Designing a minibinder against a DUF3572 family protein

How does a small helical protein cover a patch of leucine, valine and alanine while accommodating the charged and polar side chains around it? That is the problem posed by this site on a DUF3572 family protein from Alphaproteobacteria.

The target sequence: MPLRSKPDSPNPQVLALAALGWVLESQDRADRYLELTGMDPDTLRAGLGDPAVLVSAIEFLTNHEPDLIRAAEALAVTPEELVAAKDALTP

The starting minibinder, 92 residues long: EEEEELEEFLEEAKEALEREEEEVEEEYDVSEEQREAIEEIEEEQLEVVGYFHRLLRRSRRSRRDRRFIRNVIKAIAGMFLFFLLAVIAASR

In silico complex, binder last:
Amino acid sequence: MPLRSKPDSPNPQVLALAALGWVLESQDRADRYLELTGMDPDTLRAGLGDPAVLVSAIEFLTNHEPDLIRAAEALAVTPEELVAAKDALTP
Amino acid sequence: EEEEELEEFLEEAKEALEREEEEVEEEYDVSEEQREAIEEIEEEQLEVVGYFHRLLRRSRRSRRDRRFIRNVIKAIAGMFLFFLLAVIAASR
């Protein structure tokens, strides 16, 4: 185990926000995401610095495994890295 | 040279945001009220870009991080487009 880890995994907040961007890129995904979370676009925009909002984007992906895989590929990370970012941002 | 990297990141992100704004204005009849809202959202998104740069400082040393940074800029631009389209839809 590398004790002096070079962060192979991106910053959790940055990764989560990138995942949110991927979710919003498709109108179908964006509509389902907003319905599931109960947010409107203004609330989402105001909450981009809120870890709870960022976690909700990754939770959306973990509940839809094909989307989780596609998002990880698009972001050049692994699905495990996305799950780790969610865990890091969850109290 | 963190200032140079920040300036390059901000410039690339600003160009991406400007392209999305131009696309929306070309496709839709944007009222003065909508344009003011769009400008305010653009300013907020540029603040998000600055926030991202501070968070990415530790990642700048990896080749994987360069690819990731480009994807982050695309994500910011895509979110900006989404918010702009929401402004257009809210006027209906």

Every structure and every effect on binding described here comes from calculation, with no experiment behind it. All mutations are in the binder, and each mutant is built from and compared with the template, the best design so far.

Do N71A and M79I make this a weaker binder? Prediction: no, a stronger one, which becomes the template. On binder helix 3, Ala71 gives up a hydrogen bond to the backbone of target Ala74 but still touches target Leu75. Ile79 keeps methionine's contacts with target Leu17, Leu20, Gly21 and Leu24, and binder Lys74 gains a salt bridge to target Glu25. The stiffer isoleucine may suit this nonpolar patch, though neither mutation is tested alone.

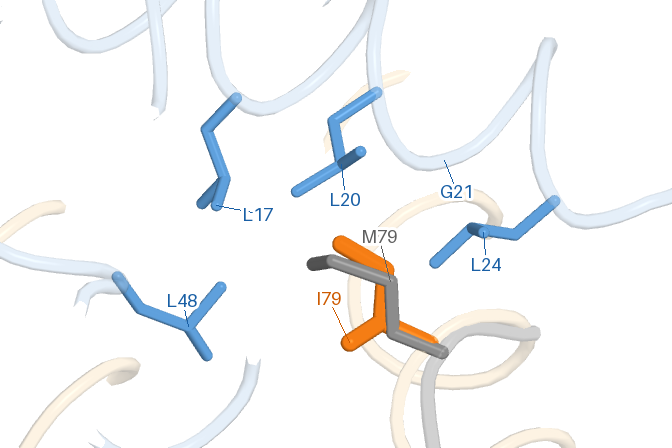
M79I beside target Leu17, Leu20, Gly21 and Leu24, with the old side chain gray, the new one orange and target residues blue. Throughout, dashed lines are the polar contacts of just the one model drawn; the description keeps to bonds found in a majority of the models.

How do E44I and R64M alter recognition of the target? Prediction: it worsens greatly, and the template stays. Ile44, on helix 2, trades a salt bridge with target Arg45 for contact with target Leu48. In the binder's loop, Met64 loses arginine's bonds to target Glu81 and the Ala76 backbone. Binder Glu40 picks up Arg45, but binder Phe52 and Leu55 lose contacts, suggesting that helix 2 sits less snugly.

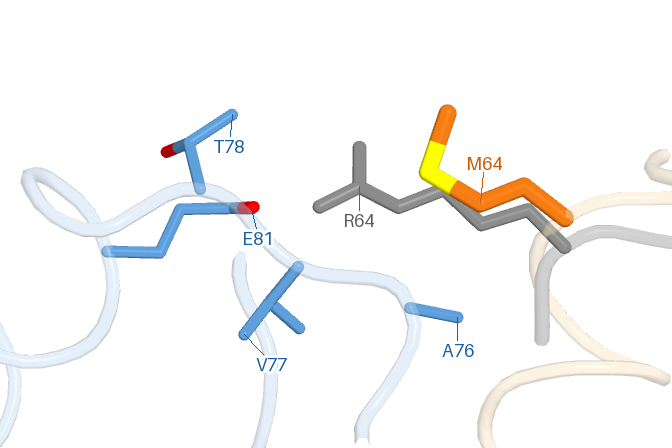
R64M near target Ala76 and Glu81.

Do Q45L and R64I leave affinity intact? Prediction: yes, roughly, and the template is unchanged. Position 45, on helix 2, only grazes target Leu48 either way. Ile64 drops the bonds to target Ala76 and Glu81, so these appear dispensable and probably do not by themselves explain the previous loss.

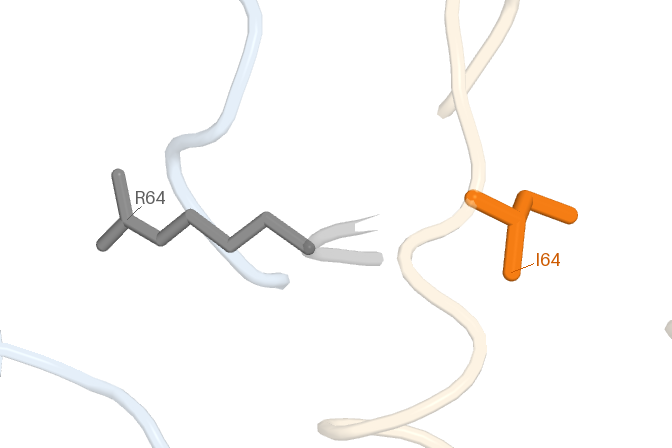
R64I, with the old binder overlaid on the new model and no target residue close enough to draw.

Would the binder bind better or worse after A71Q and F83L? Prediction: far worse, so both are discarded. In the template, Ala71 touches target Leu75, and Phe83, also on helix 3, lies against target Leu44, Arg45 and Leu48. The mutant cannot be placed reliably on the target, so crowding at 71 and lost ring packing at 83 remain guesses.

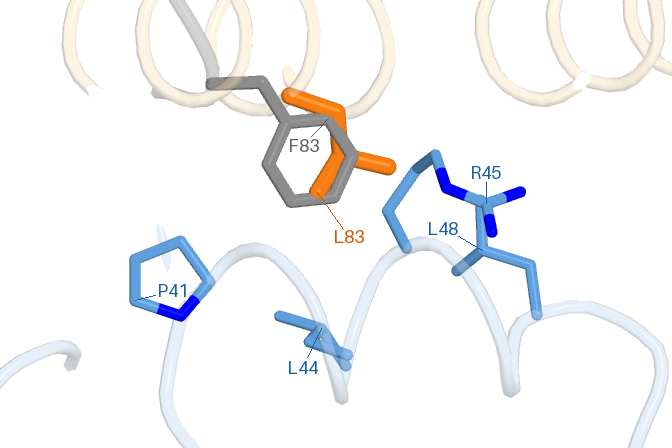
F83L beside target Pro41, Leu44, Arg45 and Leu48.

Is the effect of F68L, I79L and F83L on affinity positive, negative or null? Prediction: strongly negative, and none is kept. Leu68 retains target Pro10 but loses Val14, Leu15 and Val77. Leu79 shifts toward target Leu44 and Leu48, which Leu83 no longer reaches, and binder Lys74 loses its salt bridge. All three positions stay hydrophobic, so shape seems to matter along helix 3.

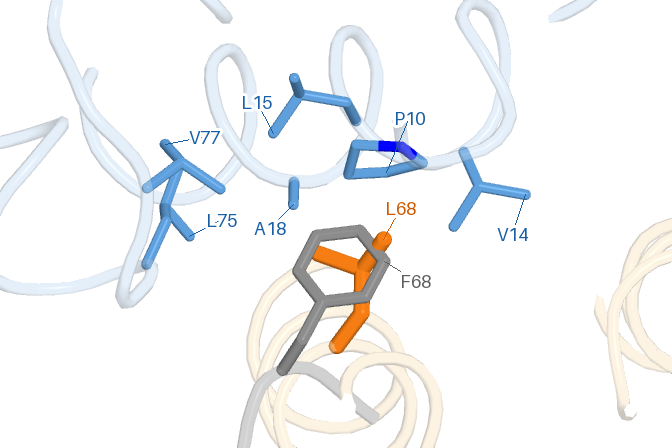
F68L among target Pro10, Val14, Leu15 and Val77.

After R60A and F68Y, does the binder hold the target more or less avidly? Prediction: more avidly, and this is the new template. Ala60, in the loop, brushes target Pro7 as well as Asp8. Tyr68 keeps target Pro10 and Val77 but leaves Val14 and Leu15, while binder Arg64 loses its bonds to the target. The contacts do not explain the gain.

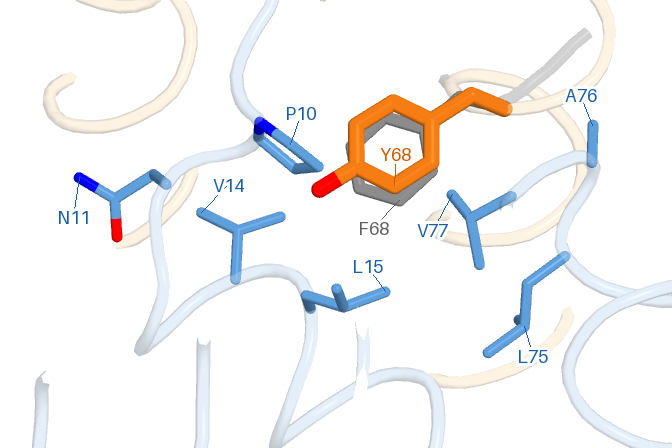
F68Y among target Pro10, Val14, Leu15 and Val77.

Do R61M and Y68F weaken binding? Prediction: yes, and the template stands. Met61 loses arginine's light contact with the target loop from Pro7 to Ser9. Phe68 regains target Val14 and Leu15, and binder Arg64 again pairs with target Glu81. Tyrosine may suit this partly polar edge better, but losing binder Arg61 could equally be responsible.

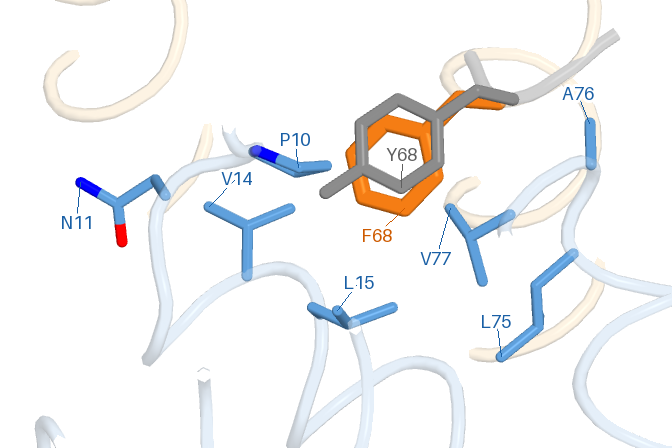
Y68F among target Pro10, Val14, Leu15 and Val77.

How do L55Q and F83Y change recognition? Prediction: it deteriorates sharply, so neither is adopted. Gln55, on helix 2, keeps target Val14 and swaps contact with Gln13 for a hydrogen bond to Asn11. Tyr83 bonds to the backbone of target Arg45 but loses Leu44. The new bonds may not repay the cost of stripping water from polar groups.

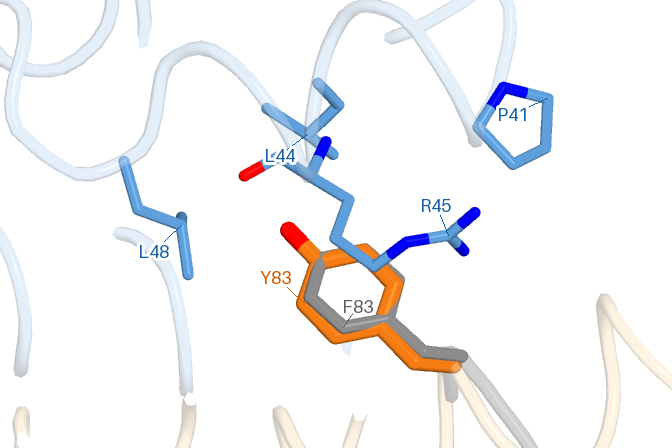
F83Y beside target Pro41, Leu44, Arg45 and Leu48.

Is affinity preserved after S59T and R67L? Prediction: no, it drops, and the template stays. Thr59, in the loop, rests more fully on target Asn11 than serine does, but Leu67, on helix 3, loses arginine's contact with target Ala76. Arginine's longer reach may be worth more than threonine's added methyl group.

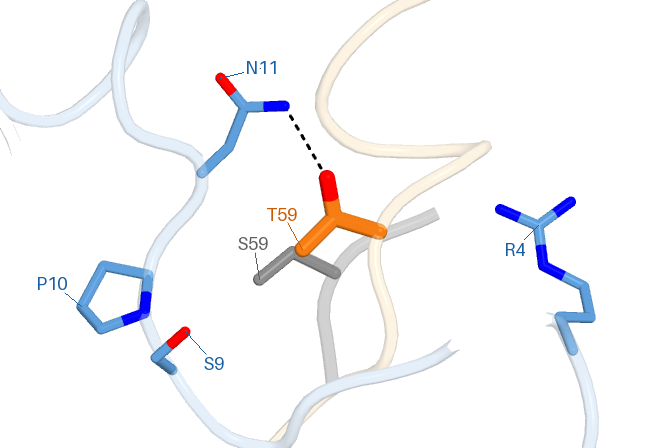
S59T near target Ser9, Pro10 and Asn11.

Would binding be better or worse with R64Y, R67Q and F83Y? Prediction: much worse, and all are dropped. In the template, Arg64 has no stable partner, Arg67 meets target Ala76, and Phe83 covers target Leu44, Arg45 and Leu48. No trustworthy arrangement emerges for the mutant, although a second large loss involving Tyr83 casts suspicion on its hydroxyl.

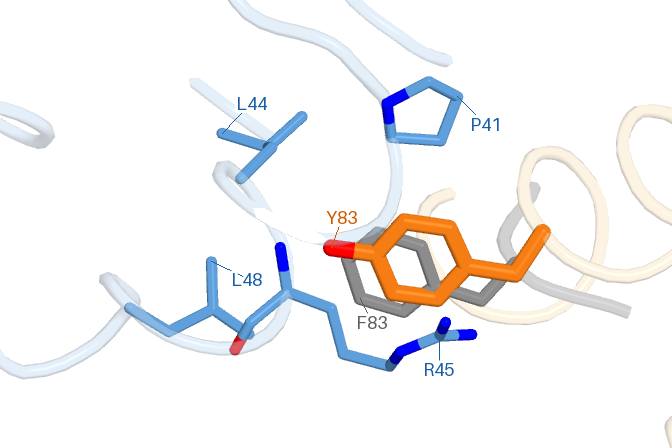
F83Y with target Pro41, Leu44, Arg45 and Leu48.

Do I41Y, A71F and V72W have a positive, negative or null effect on affinity? Prediction: a strongly negative one, leaving the template in place. The original side chains touch target Arg45, Leu75 and Val14, respectively. Three bulky rings plausibly keep the helices from settling against the target, but the modelled complex is too uncertain to show this.

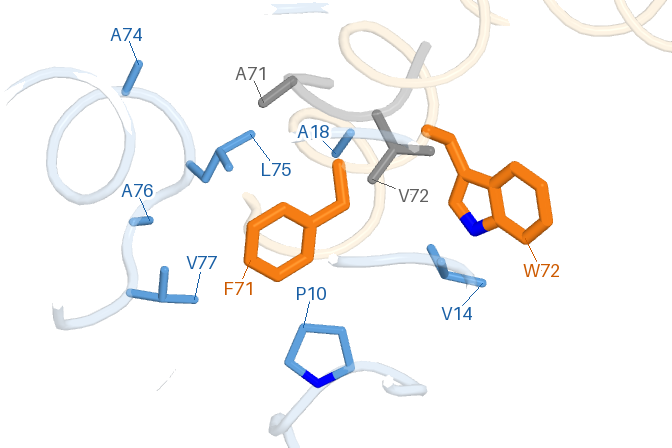
A71F and V72W near target Val14, Ala18 and Leu75.

With E21K and Y51R, is the target bound more or less avidly? Prediction: apparently neither, so the template is retained. Position 21, on helix 1, makes no lasting contact either way. Arg51, on helix 2, replaces tyrosine's hydrogen bond to target Gln13 with glancing contacts, suggesting that this bond adds little.

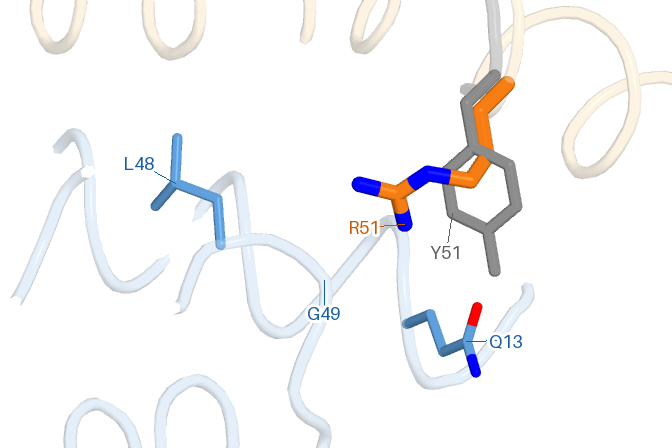
Y51R near target Gln13, Leu48 and Gly49.

Do F52M and G78A make a weaker binder? Prediction: no, a stronger one, and both enter the template. Met52, on helix 2, keeps target Val14 and Leu17 while releasing Gln13, and binder Ile76 loses target Leu17. Ala78 reaches target Gly21, where the binder's glycine has no stable contact. Its methyl group may fill a hollow and steady helix 3, though Met52 could also contribute.

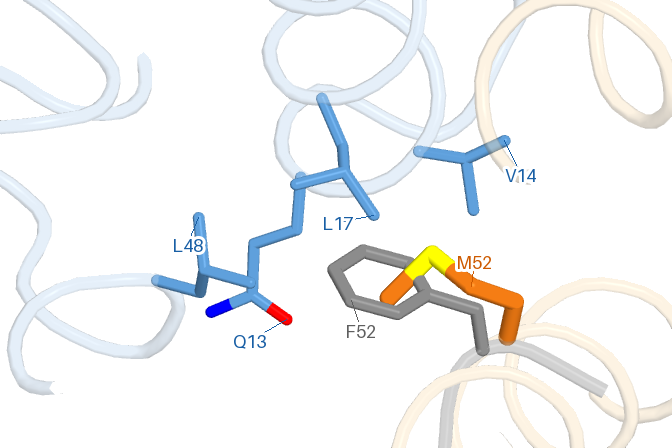
F52M beside target Gln13, Val14, Leu17 and Leu48.

How do E1S, E11R and L81R affect recognition? Prediction: it improves, and this mutant becomes the template. These positions, at the N terminus and on helices 1 and 3, have no persistent target contact before or after, and binder Ile79 loses target Leu17. Contacts offer no explanation, although reducing the binder's negative charge might help against an acidic target.

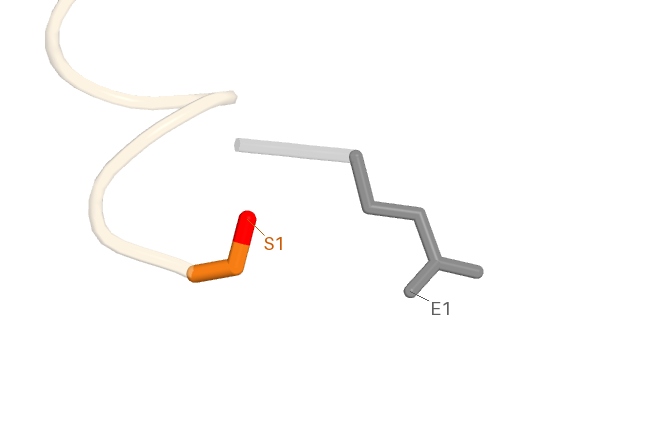
E1S, with the old binder overlaid on the new model and no target residue close enough to draw.

Do Y51R, M52L and H53Q leave affinity intact? Prediction: yes, it is similar, and none is carried forward. On helix 2, position 51 still only skims the target and 53 stays out of contact. Leu52 covers target Val14 and Leu17 as methionine does, so either aliphatic side chain seems adequate.

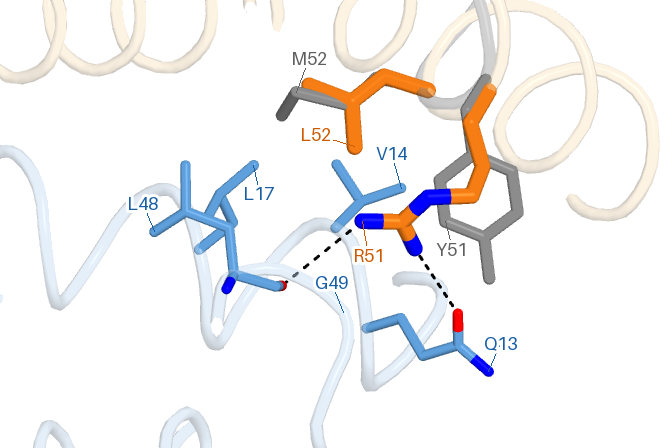
M52L and Y51R near target Gln13, Val14, Leu17 and Leu48.

Would the binder bind better or worse after I41D and M52W? Prediction: far worse, and the template holds. Asp41, on helix 2, replaces packing against target Arg45 with a salt bridge, while Trp52 loses target Val14 and Leu17. Binder Leu55 and Phe82 also lose contacts. Tryptophan may be too large for a space that accepts phenylalanine, methionine and leucine, though Asp41 may share the blame.

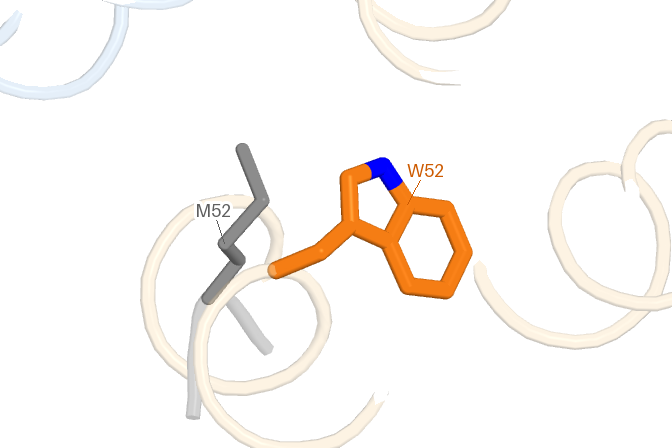
M52W, with the old binder overlaid on the new model and no target residue close enough to draw.

After M52L and K74R, is binding more or less avid? Prediction: it looks unchanged, and the template stays. Leu52 again covers target Val14 and Leu17, and Arg74, on helix 3, preserves the salt bridge to target Glu25. Both mutations conserve the local chemistry, which probably explains the tie.

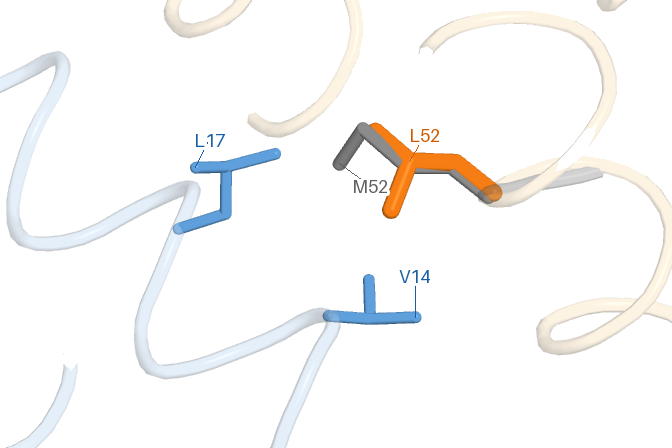
M52L beside target Val14 and Leu17.

Do Y51R and D65N weaken the binder's hold? Prediction: no, it is about the same, and neither is kept. Arg51 loses tyrosine's faint contact with target Gln13, and loop position 65 has no regular partner either way. Binder Leu55 and Ile79 regain target Gln13 and Leu17, respectively, without evident benefit.

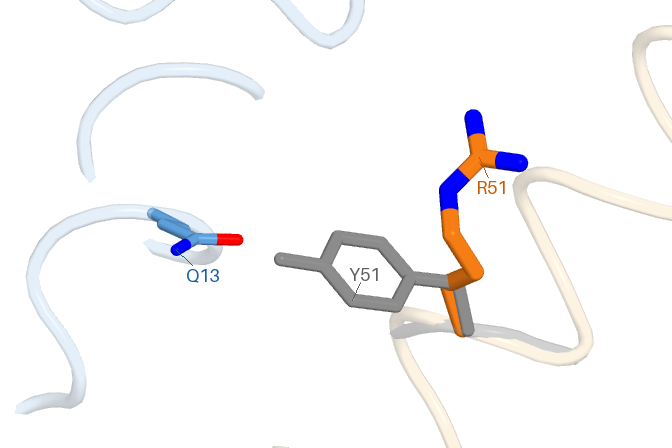
Y51R near target Gln13.

The best design carries E1S, E11R, F52M, R60A, F68Y, N71A, G78A, M79I and L81R. It is predicted to bind far better than the starting design, through a confidently modelled interface.

Its sequence: SEEEELEEFLREAKEALEREEEEVEEEYDVSEEQREAIEEIEEEQLEVVGYMHRLLRRSARSRRDRRYIRAVIKAIAAIFRFFLLAVIAASR

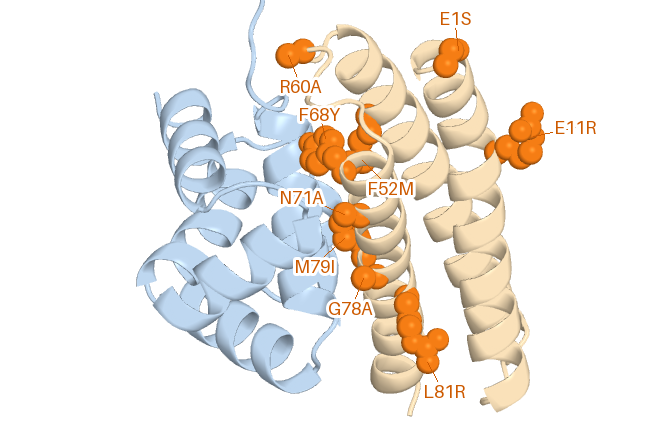
The final complex, with the target pale blue, the binder pale orange and side chains that differ from the start as orange spheres.

What does this target want from a binder? The predictions favor a closely fitted nonpolar face on helices 2 and 3. Binder Met52, Leu55, Leu56 and Val72 gather around target Val14, with leucine also acceptable at 52. Alanines at 71, 75 and 78, together with Ile79, lie against the target's helices. Binder Phe82 covers target Leu24, Ala30, Leu34 and Pro41, while binder Phe83 covers target Leu44, Arg45 and Leu48.

Around that face, the favored design has Tyr68 against target Pro10 and Val77, Arg67 against target Ala76, and salt bridges from binder Glu44, Arg63 and Lys74 to target Arg45, Glu81 and Glu25, respectively. Positions 51 and 74 tolerate arginine.

The predictions argue against tryptophan at 52, bulky residues at 71 and 72, leucine at 68, and leucine or tyrosine in place of Phe83, although each warning comes from combined mutations. They also suggest that a new hydrogen bond or salt bridge is a poor trade when nonpolar packing is lost with it.